# Substitutions in a nanobody against a fungal PH domain-containing protein

The nanobody covered a surface of a PH domain-containing protein from Aspergillaceae where strands and loops meet a helix, mixing hydrophobic side chains with exposed backbone and charged groups. All structures here were modeled, so every effect on binding is a prediction and none a measurement.

Target: MLYNALIRTHHITSRKKVSALKRAADTHNCFVLLRSGGCPGIMYVESRDMNSVESWVDVVRNLRYKDFQLVSRPGAIIRDDQPGESKPDRRPQSSDIPTLPHVGLSEVESVKEFGSIMEQRGIWQWWRKGMGYLS

Starting nanobody: QVQLVESGGALVQPGGSLRLSCAASGFTVSTYNMRWYRQAPGKEREWVAGMLVVGGILSYEDSVKGRFTISRDDARNTVYLQMNSLKPEDTAVYYCNVKIDGSYWGQGTQVTVSS

Modelled complex:
Amino acid sequence: MLYNALIRTHHITSRKKVSALKRAADTHNCFVLLRSGGCPGIMYVESRDMNSVESWVDVVRNLRYKDFQLVSRPGAIIRDDQPGESKPDRRPQSSDIPTLPHVGLSEVESVKEFGSIMEQRGIWQWWRKGMGYLS
Amino acid sequence: QVQLVESGGALVQPGGSLRLSCAASGFTVSTYNMRWYRQAPGKEREWVAGMLVVGGILSYEDSVKGRFTISRDDARNTVYLQMNSLKPEDTAVYYCNVKIDGSYWGQGTQVTVSS
């Protein structure tokens, strides 16, 4: 099963800190997406292993980003409701989880781009709730 | 020297199609995140589509989803934006973008959708 977390900061602009986060993503086998270069800084982390997500979040804490908030704690991924998609009562197989991204860190500069990726991953509602964008 | 040269912009009728090209030099397009932006007259430049290296993730702004497709030809070191079902609202100068040690932009290519 997949696990994820969501972090908000003031900015993500230090190249030294981003390099550390990139190395941590590789070390802990995480997919990481950062919204960098603007306010707010946003960090998304995902892994097959809960301890990997927690370890990566701890690296962020130790880097002391301004206004750090763990807006969605590490936990099992919560997918969007998908109208018209009816799943039989079979358990997902490994072939049914082809959407696990490659391990590594990517940066985007716009919240729109970040949100589009969250929607593509089927976690739009979770992401907007964490950011406080839901009404 | 990092260079981006956009081409393929034209005047087309609503419902028409265009393919934009972004020829890149000074870097390999497959190793950096590539993006398309557009700027309509009197408006701020806005993100349209992105292609991320990690996972090969393609993403699109809501108003272009299902109509636009970003793609890449590694042999030609070129990024494309296929634009279908064009609307007057798509009228803008289109730019491709890469961030390496800083942001690099092409000069843009004009797309005009008008009857």
């Amino acid at each position: 099963m997949l696990y994820n977390a969501l972090i908000r900061t003031h900015h993500i602009t230090s190249r030294k800190k981003v390099s550390a986060l990139k190395r941590a993503a590789d070390t802990h086998n995480c997919f990481v997406l950062l919204r960098s270069g603007g306010c707010p800084g946003i960090m998304y982390v995902e892994s097959r292993d809960m301890n990997s997500v927690e370890s990566w979040v701890d690296v962020v804490r130790n880097l002391r980003y301004k206004d750090f908030q763990l807006v969605s704690r590490p936990g099992a991924i919560i997918r969007d409701d998908q109208p018209g998609e009816s799943k039989p009562d079979r358990r997902p197989q490994s072939s049914d989880i082809p959407t696990l991204p490659h391990v590594g860190l990517s940066e985007v500069e716009s919240v729109k781009e970040f949100g589009s990726i969250m929607e593509q991953r089927g976690i739009w509602q979770w992401w907007r709730k964490g950011m406080g964008y839901l009404s | 020297q990092v260079q981006l040269v956009e081409s393929g912009g034209a005047l087309v009728q609503p419902g028409g199609s265009l393919r934009l090209s972004c020829a890149a030099s000074g870097f390999t397009v497959s190793t950096y995140n590539m993006r398309w932006y557009r700027q309509a007259p009197g408006k701020e430049r806005e993100w349209v589509a992105g292609m991320l290296v990690v996972g090969g993730i393609l993403s699109y702004e809501d108003s272009v989803k299902g109509r636009f497709t970003i793609s890449r030809d590694d042999a030609r070191n070129t990024v494309y934006l296929q634009m279908n079902s064009l609307k007057p609202e798509d009228t803008a100068v289109y730019y491709c973008n890469v961030k390496i040690d800083g942001s690099y932009w092409g000069q843009g290519t004009q797309v005009t959708v008008s009857s």

Residues are numbered sequentially along each chain, without an antibody numbering scheme. Initially, the binder's CDR2 lay against target F31, V108 and I117, its framework met the helix running from K112 to R121, and its R35 and K99 paired with target glutamates. Each step modified the parent, meaning the best design up to that point.

## Step 1: G50->Y

Binder G50, in CDR2, only grazed target E113. Replacing it with tyrosine was predicted to be very damaging. No reliable bound arrangement emerged, perhaps because a position with no side chain could not accommodate a rigid ring.

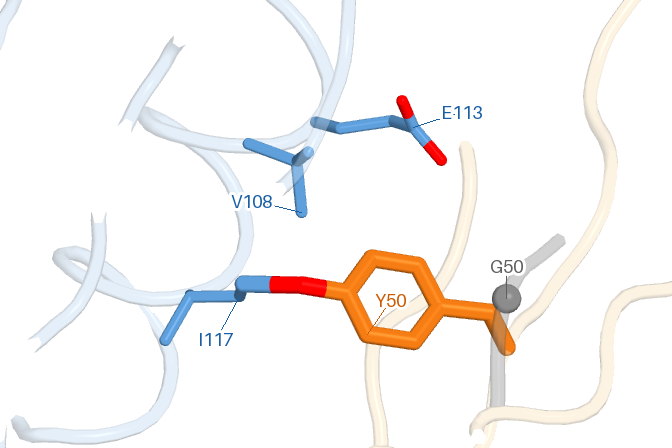
G50->Y near target V108, E113 and I117, with the old side chain gray, the new one orange and target residues blue. Dashes in these pictures mark polar contacts in a single prediction; some don't hold up in repeat predictions, and the text doesn't count them.

## Step 2: V54->I and S59->I

In CDR2, V54 rested against target F31, H102 and G104, while S59 skimmed the helix. The variant was a much poorer predicted binder. I54 additionally reached target L105 and S106, and I59 pressed against E113, S116 and I117, but binder W47 and I57 lost helix contacts. The extra bulk may have displaced existing packing.

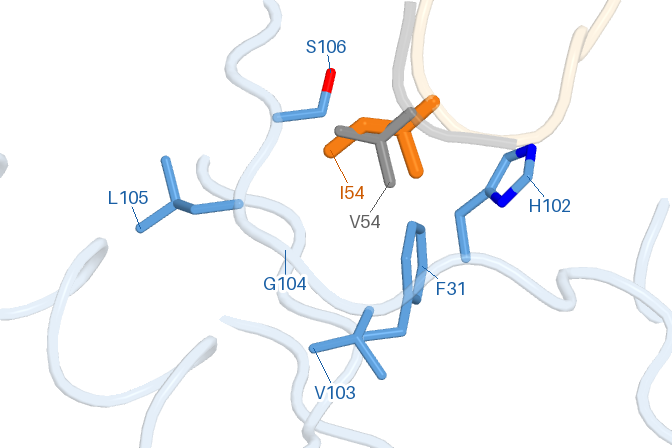
V54->I with target F31 and H102 through S106.

## Step 3: R35->I and I57->Y

R35, in CDR1, formed a salt bridge with target E113 and a hydrogen bond to the E107 backbone; I57, in CDR2, touched target F31 and I117. Predicted binding was far weaker. Y57 gained a hydrogen bond to target R121, but I35 kept neither polar interaction, and binder Y60 lost its backbone bond to target S116. Either substitution could have been responsible.

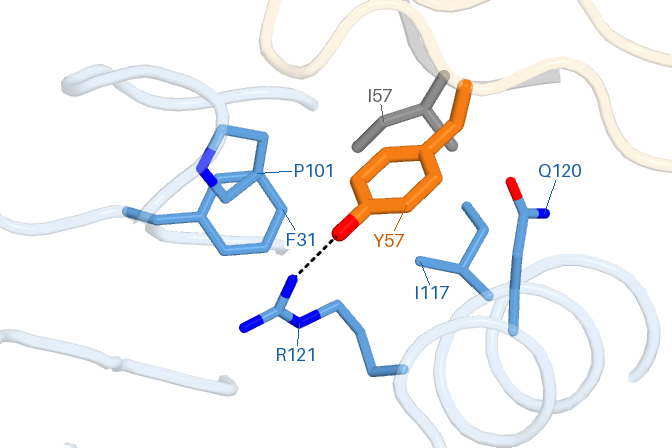
I57->Y with target F31, P101, I117, Q120 and R121.

## Step 4: G50->A and V54->F

G50 scarcely met target E113, whereas V54 nestled against target F31, H102 and G104. Together the substitutions were predicted to be highly damaging. The complex could not be modeled confidently, leaving open whether the added methyl or the aromatic ring fitted badly.

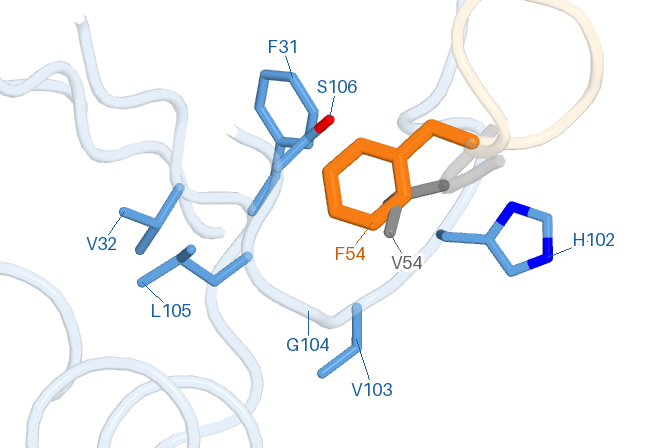
V54->F with target F31, V32 and H102 through S106.

## Step 5: G50->Y and L58->Y

Tyrosines replaced G50, at the edge of target E113, and CDR2 residue L58, whose backbone hydrogen-bonded to target Q120. This was a far poorer predicted binder, with no dependable placement. G50->Y had done the same alone, so little could be learned about position 58.

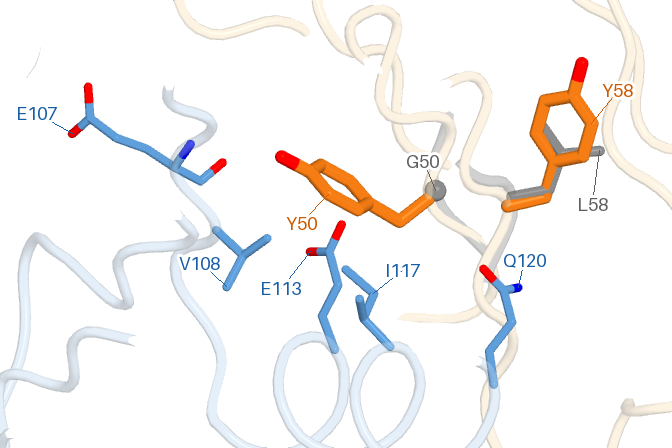
G50->Y and L58->Y, laid onto the parent's pose, near target V108, E113, I117 and Q120.

## Step 6: N33->D and K99->L

N33, in CDR1, made only glancing contact with target E107, and K99, in CDR3, formed a salt bridge with target E109. The pair was predicted to be advantageous and became the parent.

D33 hydrogen-bonded to target S106, while L99 lay against target E107 and E109. Binder L52 also reached target S106, and binder S103 bonded to E109. Exposed salt bridges often contribute little because water competes for both charges, so closer packing and new hydrogen bonds plausibly outweighed the loss. Neither substitution was tested alone.

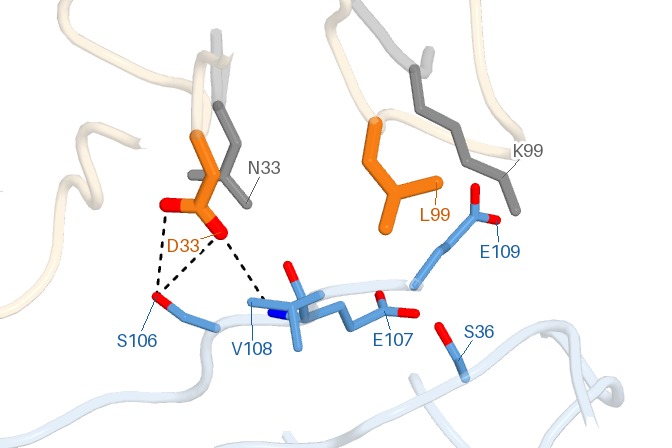
N33->D and K99->L with target S36 and S106 through E109.

## Step 7: I57->L and L58->I

I57 touched target F31 and I117, and L58 held target Q120 through its backbone. Swapping these isomers was predicted to be tolerated, with no clear gain, so the parent stayed. L57 kept F31 but not I117, while binder V54 gained target L105. The Q120 bond survived, as suits an interaction that needs no particular side chain.

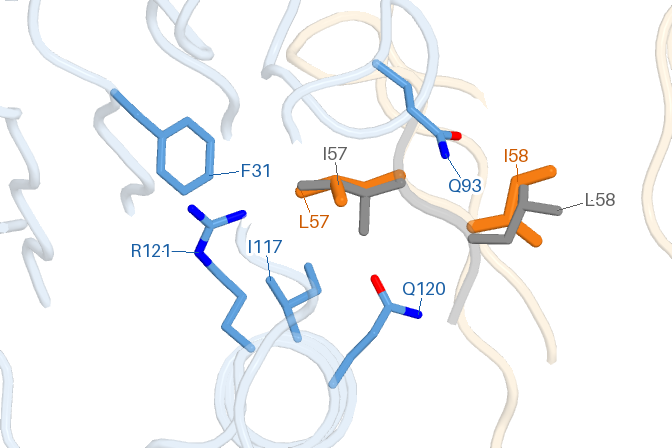
I57->L and L58->I with target F31, Q93, I117, Q120 and R121.

## Step 8: D33->M and L99->Q

D33 bonded to target S106, and L99 leaned on target E107 and E109. Predicted binding became much weaker, and no convincing complex was found. Methionine cannot reproduce a carboxylate's hydrogen bonding and glutamine is more polar than leucine, so either could have loosened this edge of the interface.

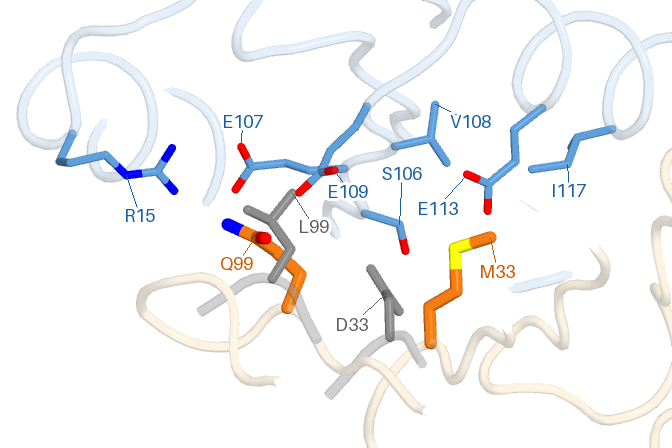
D33->M and L99->Q with target R15, S106 through E109, E113 and I117.

## Step 9: S30->G

S30, in CDR1, had no lasting contact with the target. The glycine variant was a better predicted binder and was carried forward. G30 made no contact either, but binder D33 now packed against target S106 and binder V54 against L105, while R35 lost its packing on target E113. Glycine permits unusual backbone angles and may have let the loop settle differently, though the contacts offer no direct explanation.

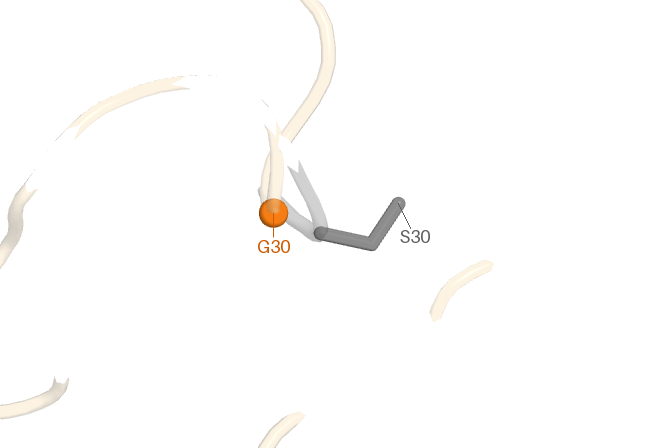
S30->G, with no target residue close enough to be drawn.

## Step 10: L52->P and S59->Y

L52, in CDR2, sat against target S106 and I117, and S59 lightly brushed the helix. These substitutions were predicted to be severely damaging and gave no trustworthy pose. Proline may have distorted the CDR2 backbone, or tyrosine may have crowded the helix.

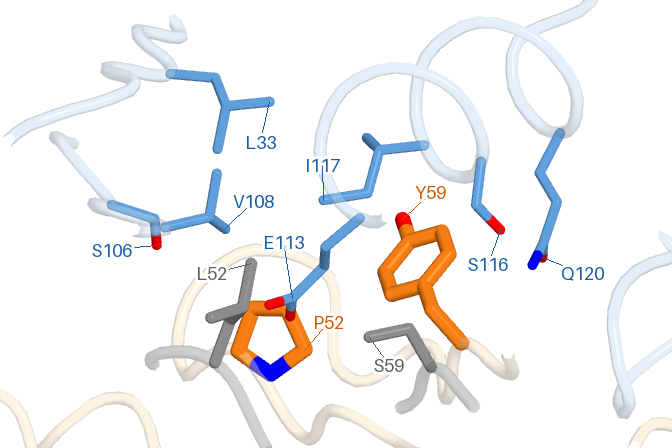
L52->P and S59->Y with target L33, S106, V108, E113, S116, I117 and Q120.

## Step 11: G50->L and L58->I

G50 lay just within reach of target E113, and the L58 backbone bonded to target Q120. Predicted binding was substantially weaker. L50 reached target I117 and I58 kept the backbone bond, but binder D33 lost its packing on target S106 and a hydrogen bond to the E107 backbone. Because L58->I had been tolerated within step 7, L50 was the likelier cause, perhaps by shifting the binder against the strand.

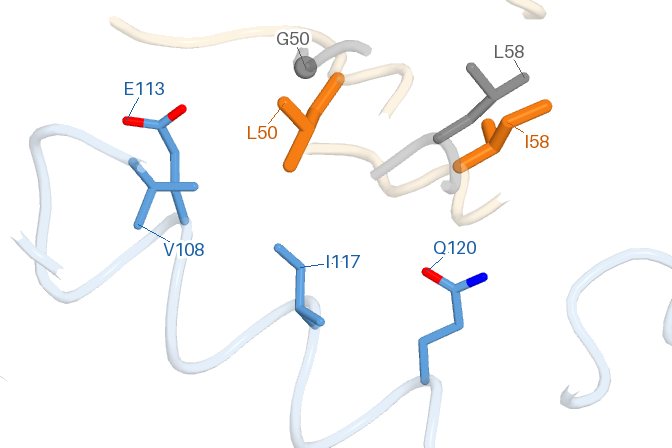
G50->L and L58->I with target V108, E113, I117 and Q120.

## Step 12: I57->K and S59->G

I57 rested on target F31, while S59 barely met the helix. The result was a much poorer predicted binder that could not be placed with confidence. Lysine would bring a charge to a hydrophobic contact near target R121, and glycine could loosen the binder's backbone; these effects were not separated.

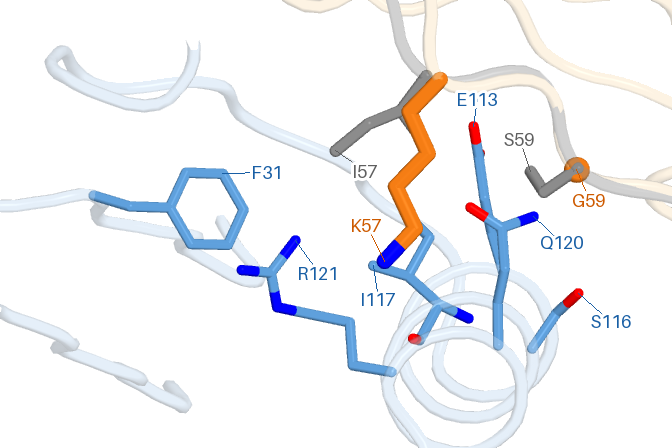
I57->K and S59->G, laid onto the parent's pose, near target F31, E113, I117 and R121.

## Step 13: V54->T and G55->E

V54 contacted target F31, H102 and G104 through S106, with a backbone hydrogen bond to S106; neighboring G55 grazed H102. The pair was predicted to be strongly damaging. T54 hydrogen-bonded to S106 but lost H102 and L105, while E55 touched F31 and formed a salt bridge with target R121. The new polar contacts apparently could not repay lost packing or lost glycine flexibility.

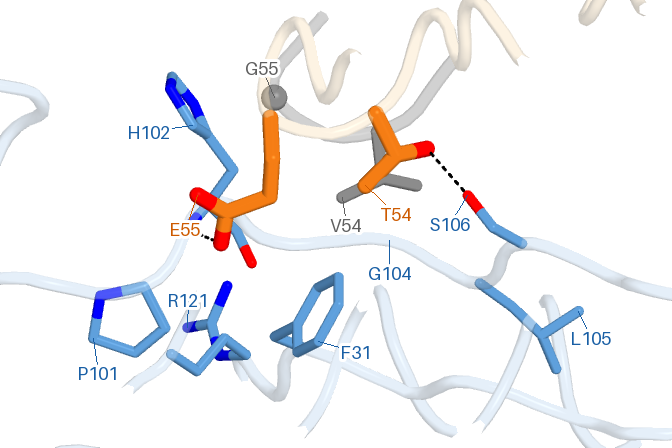
V54->T and G55->E with target F31, H102, G104, L105, S106 and R121.

## Step 14: L52->M and L58->F

L52 touched target S106 and I117, and L58 made its backbone bond to target Q120. Predicted binding was far weaker. M52 additionally reached target L33 and F58 retained the bond, yet binder D33 lost its hydrogen bonds to target S106 and E107. As in step 11, larger CDR2 side chains seemed to disturb CDR1's hold on the strand.

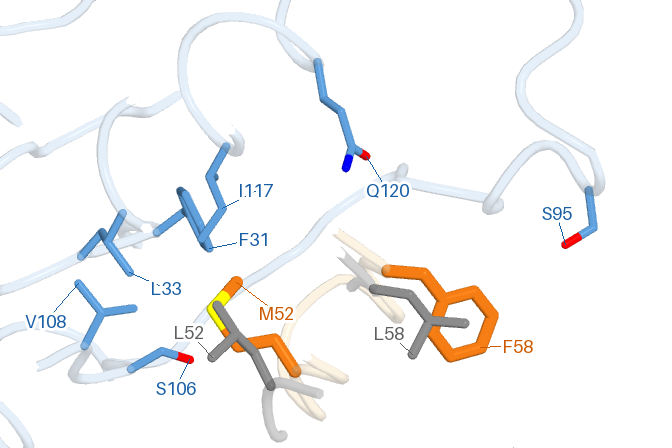
L52->M and L58->F with target F31, L33, S106, I117 and Q120.

## Step 15: T31->D and V53->K

Binder T31, in CDR1, had no persistent target contact, and V53, in CDR2, only skimmed target S106. Predicted binding was stronger, and this variant became the parent. D31 still made no steady contact, K53 sat near the like-charged target K22, and binder W47 lost contact with target S110. These contacts did not account for the gain.

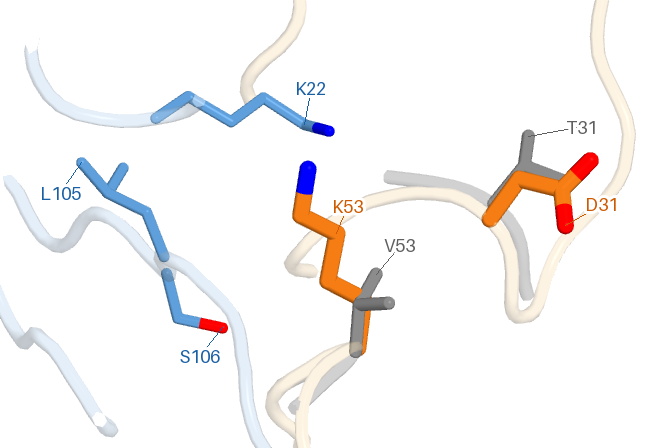
T31->D and V53->K with target K22, L105 and S106.

## Step 16: D33->Y and V54->D

D33 hydrogen-bonded to target S106 and the E107 backbone, while V54 covered the patch around target F31. The substitutions were predicted to be very damaging. The binder shifted: Y33 met target V108 and E113, D54 merely brushed H102, and binder W47 lost its hydrogen bond to E113. A charge on the hydrophobic patch and a bulky ring beside the strand probably dislodged the original arrangement.

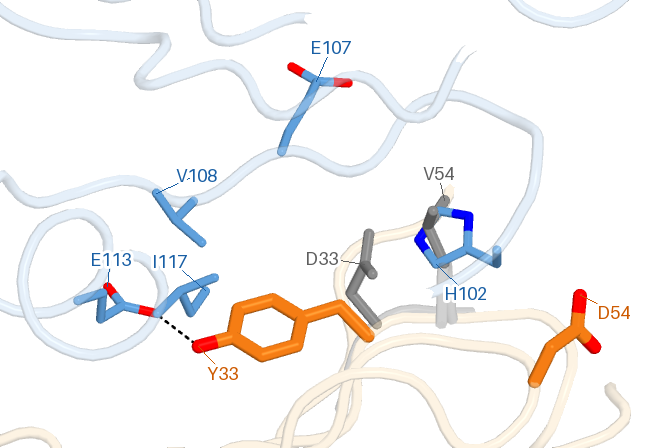
D33->Y and V54->D, with the parent laid onto the variant's pose, near target H102, E107, V108, E113 and I117.

## Step 17: R35->P

R35 bonded to the target's E107 backbone and paired with E113. Proline was predicted to be tolerated, without improving on the parent, which was retained. P35 hardly touched E113, and binder L99 lost target E109, while W47 regained S110. Arginine's interactions thus appeared dispensable in this background, a reason not to blame step 3 on their loss alone.

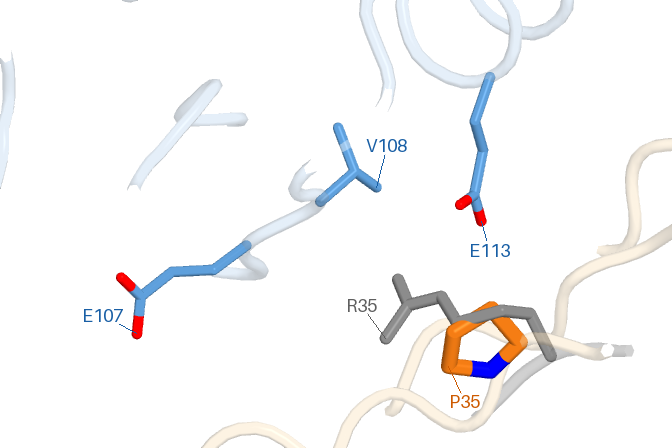
R35->P with target E107, V108 and E113.

## The resulting design

The best design, from step 15, carried S30->G, T31->D, N33->D, V53->K and K99->L. It was a far better predicted binder than the starting nanobody, with a confidently modeled interface.

Final nanobody: QVQLVESGGALVQPGGSLRLSCAASGFTVGDYDMRWYRQAPGKEREWVAGMLKVGGILSYEDSVKGRFTISRDDARNTVYLQMNSLKPEDTAVYYCNVLIDGSYWGQGTQVTVSS

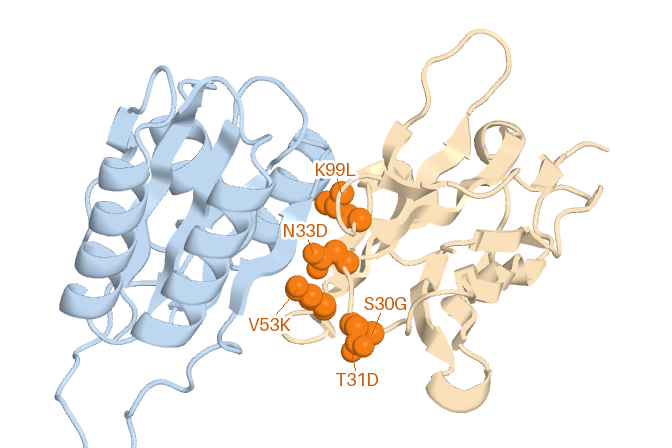
The final complex, with the target pale blue, the binder pale orange and side chains that differ from the start as orange spheres.

## What the predictions favored against this target

Along the target strand from S106 to E109, the predictions favored a short hydrogen-bond acceptor at binder position 33, paired with leucine at 99. Around target F31, L33 and I117, they favored modest aliphatic side chains: L52, V54, and isoleucine or leucine at 57. The target helix was held by binder W47, backbone bonds from L58 and Y60, and salt bridges from E61 and K65 to target K112 and E119, although these framework residues were never varied.

Glycine at binder position 30 helped predicted binding, as did D31 with K53, for uncertain reasons. The predictions argued for keeping G50, V54 and S59, since every variant replacing one fared much worse, usually alongside another substitution. Above all, they disfavored adding bulk to CDR2 or gaining contacts at the expense of D33's hydrogen bonds to the target strand.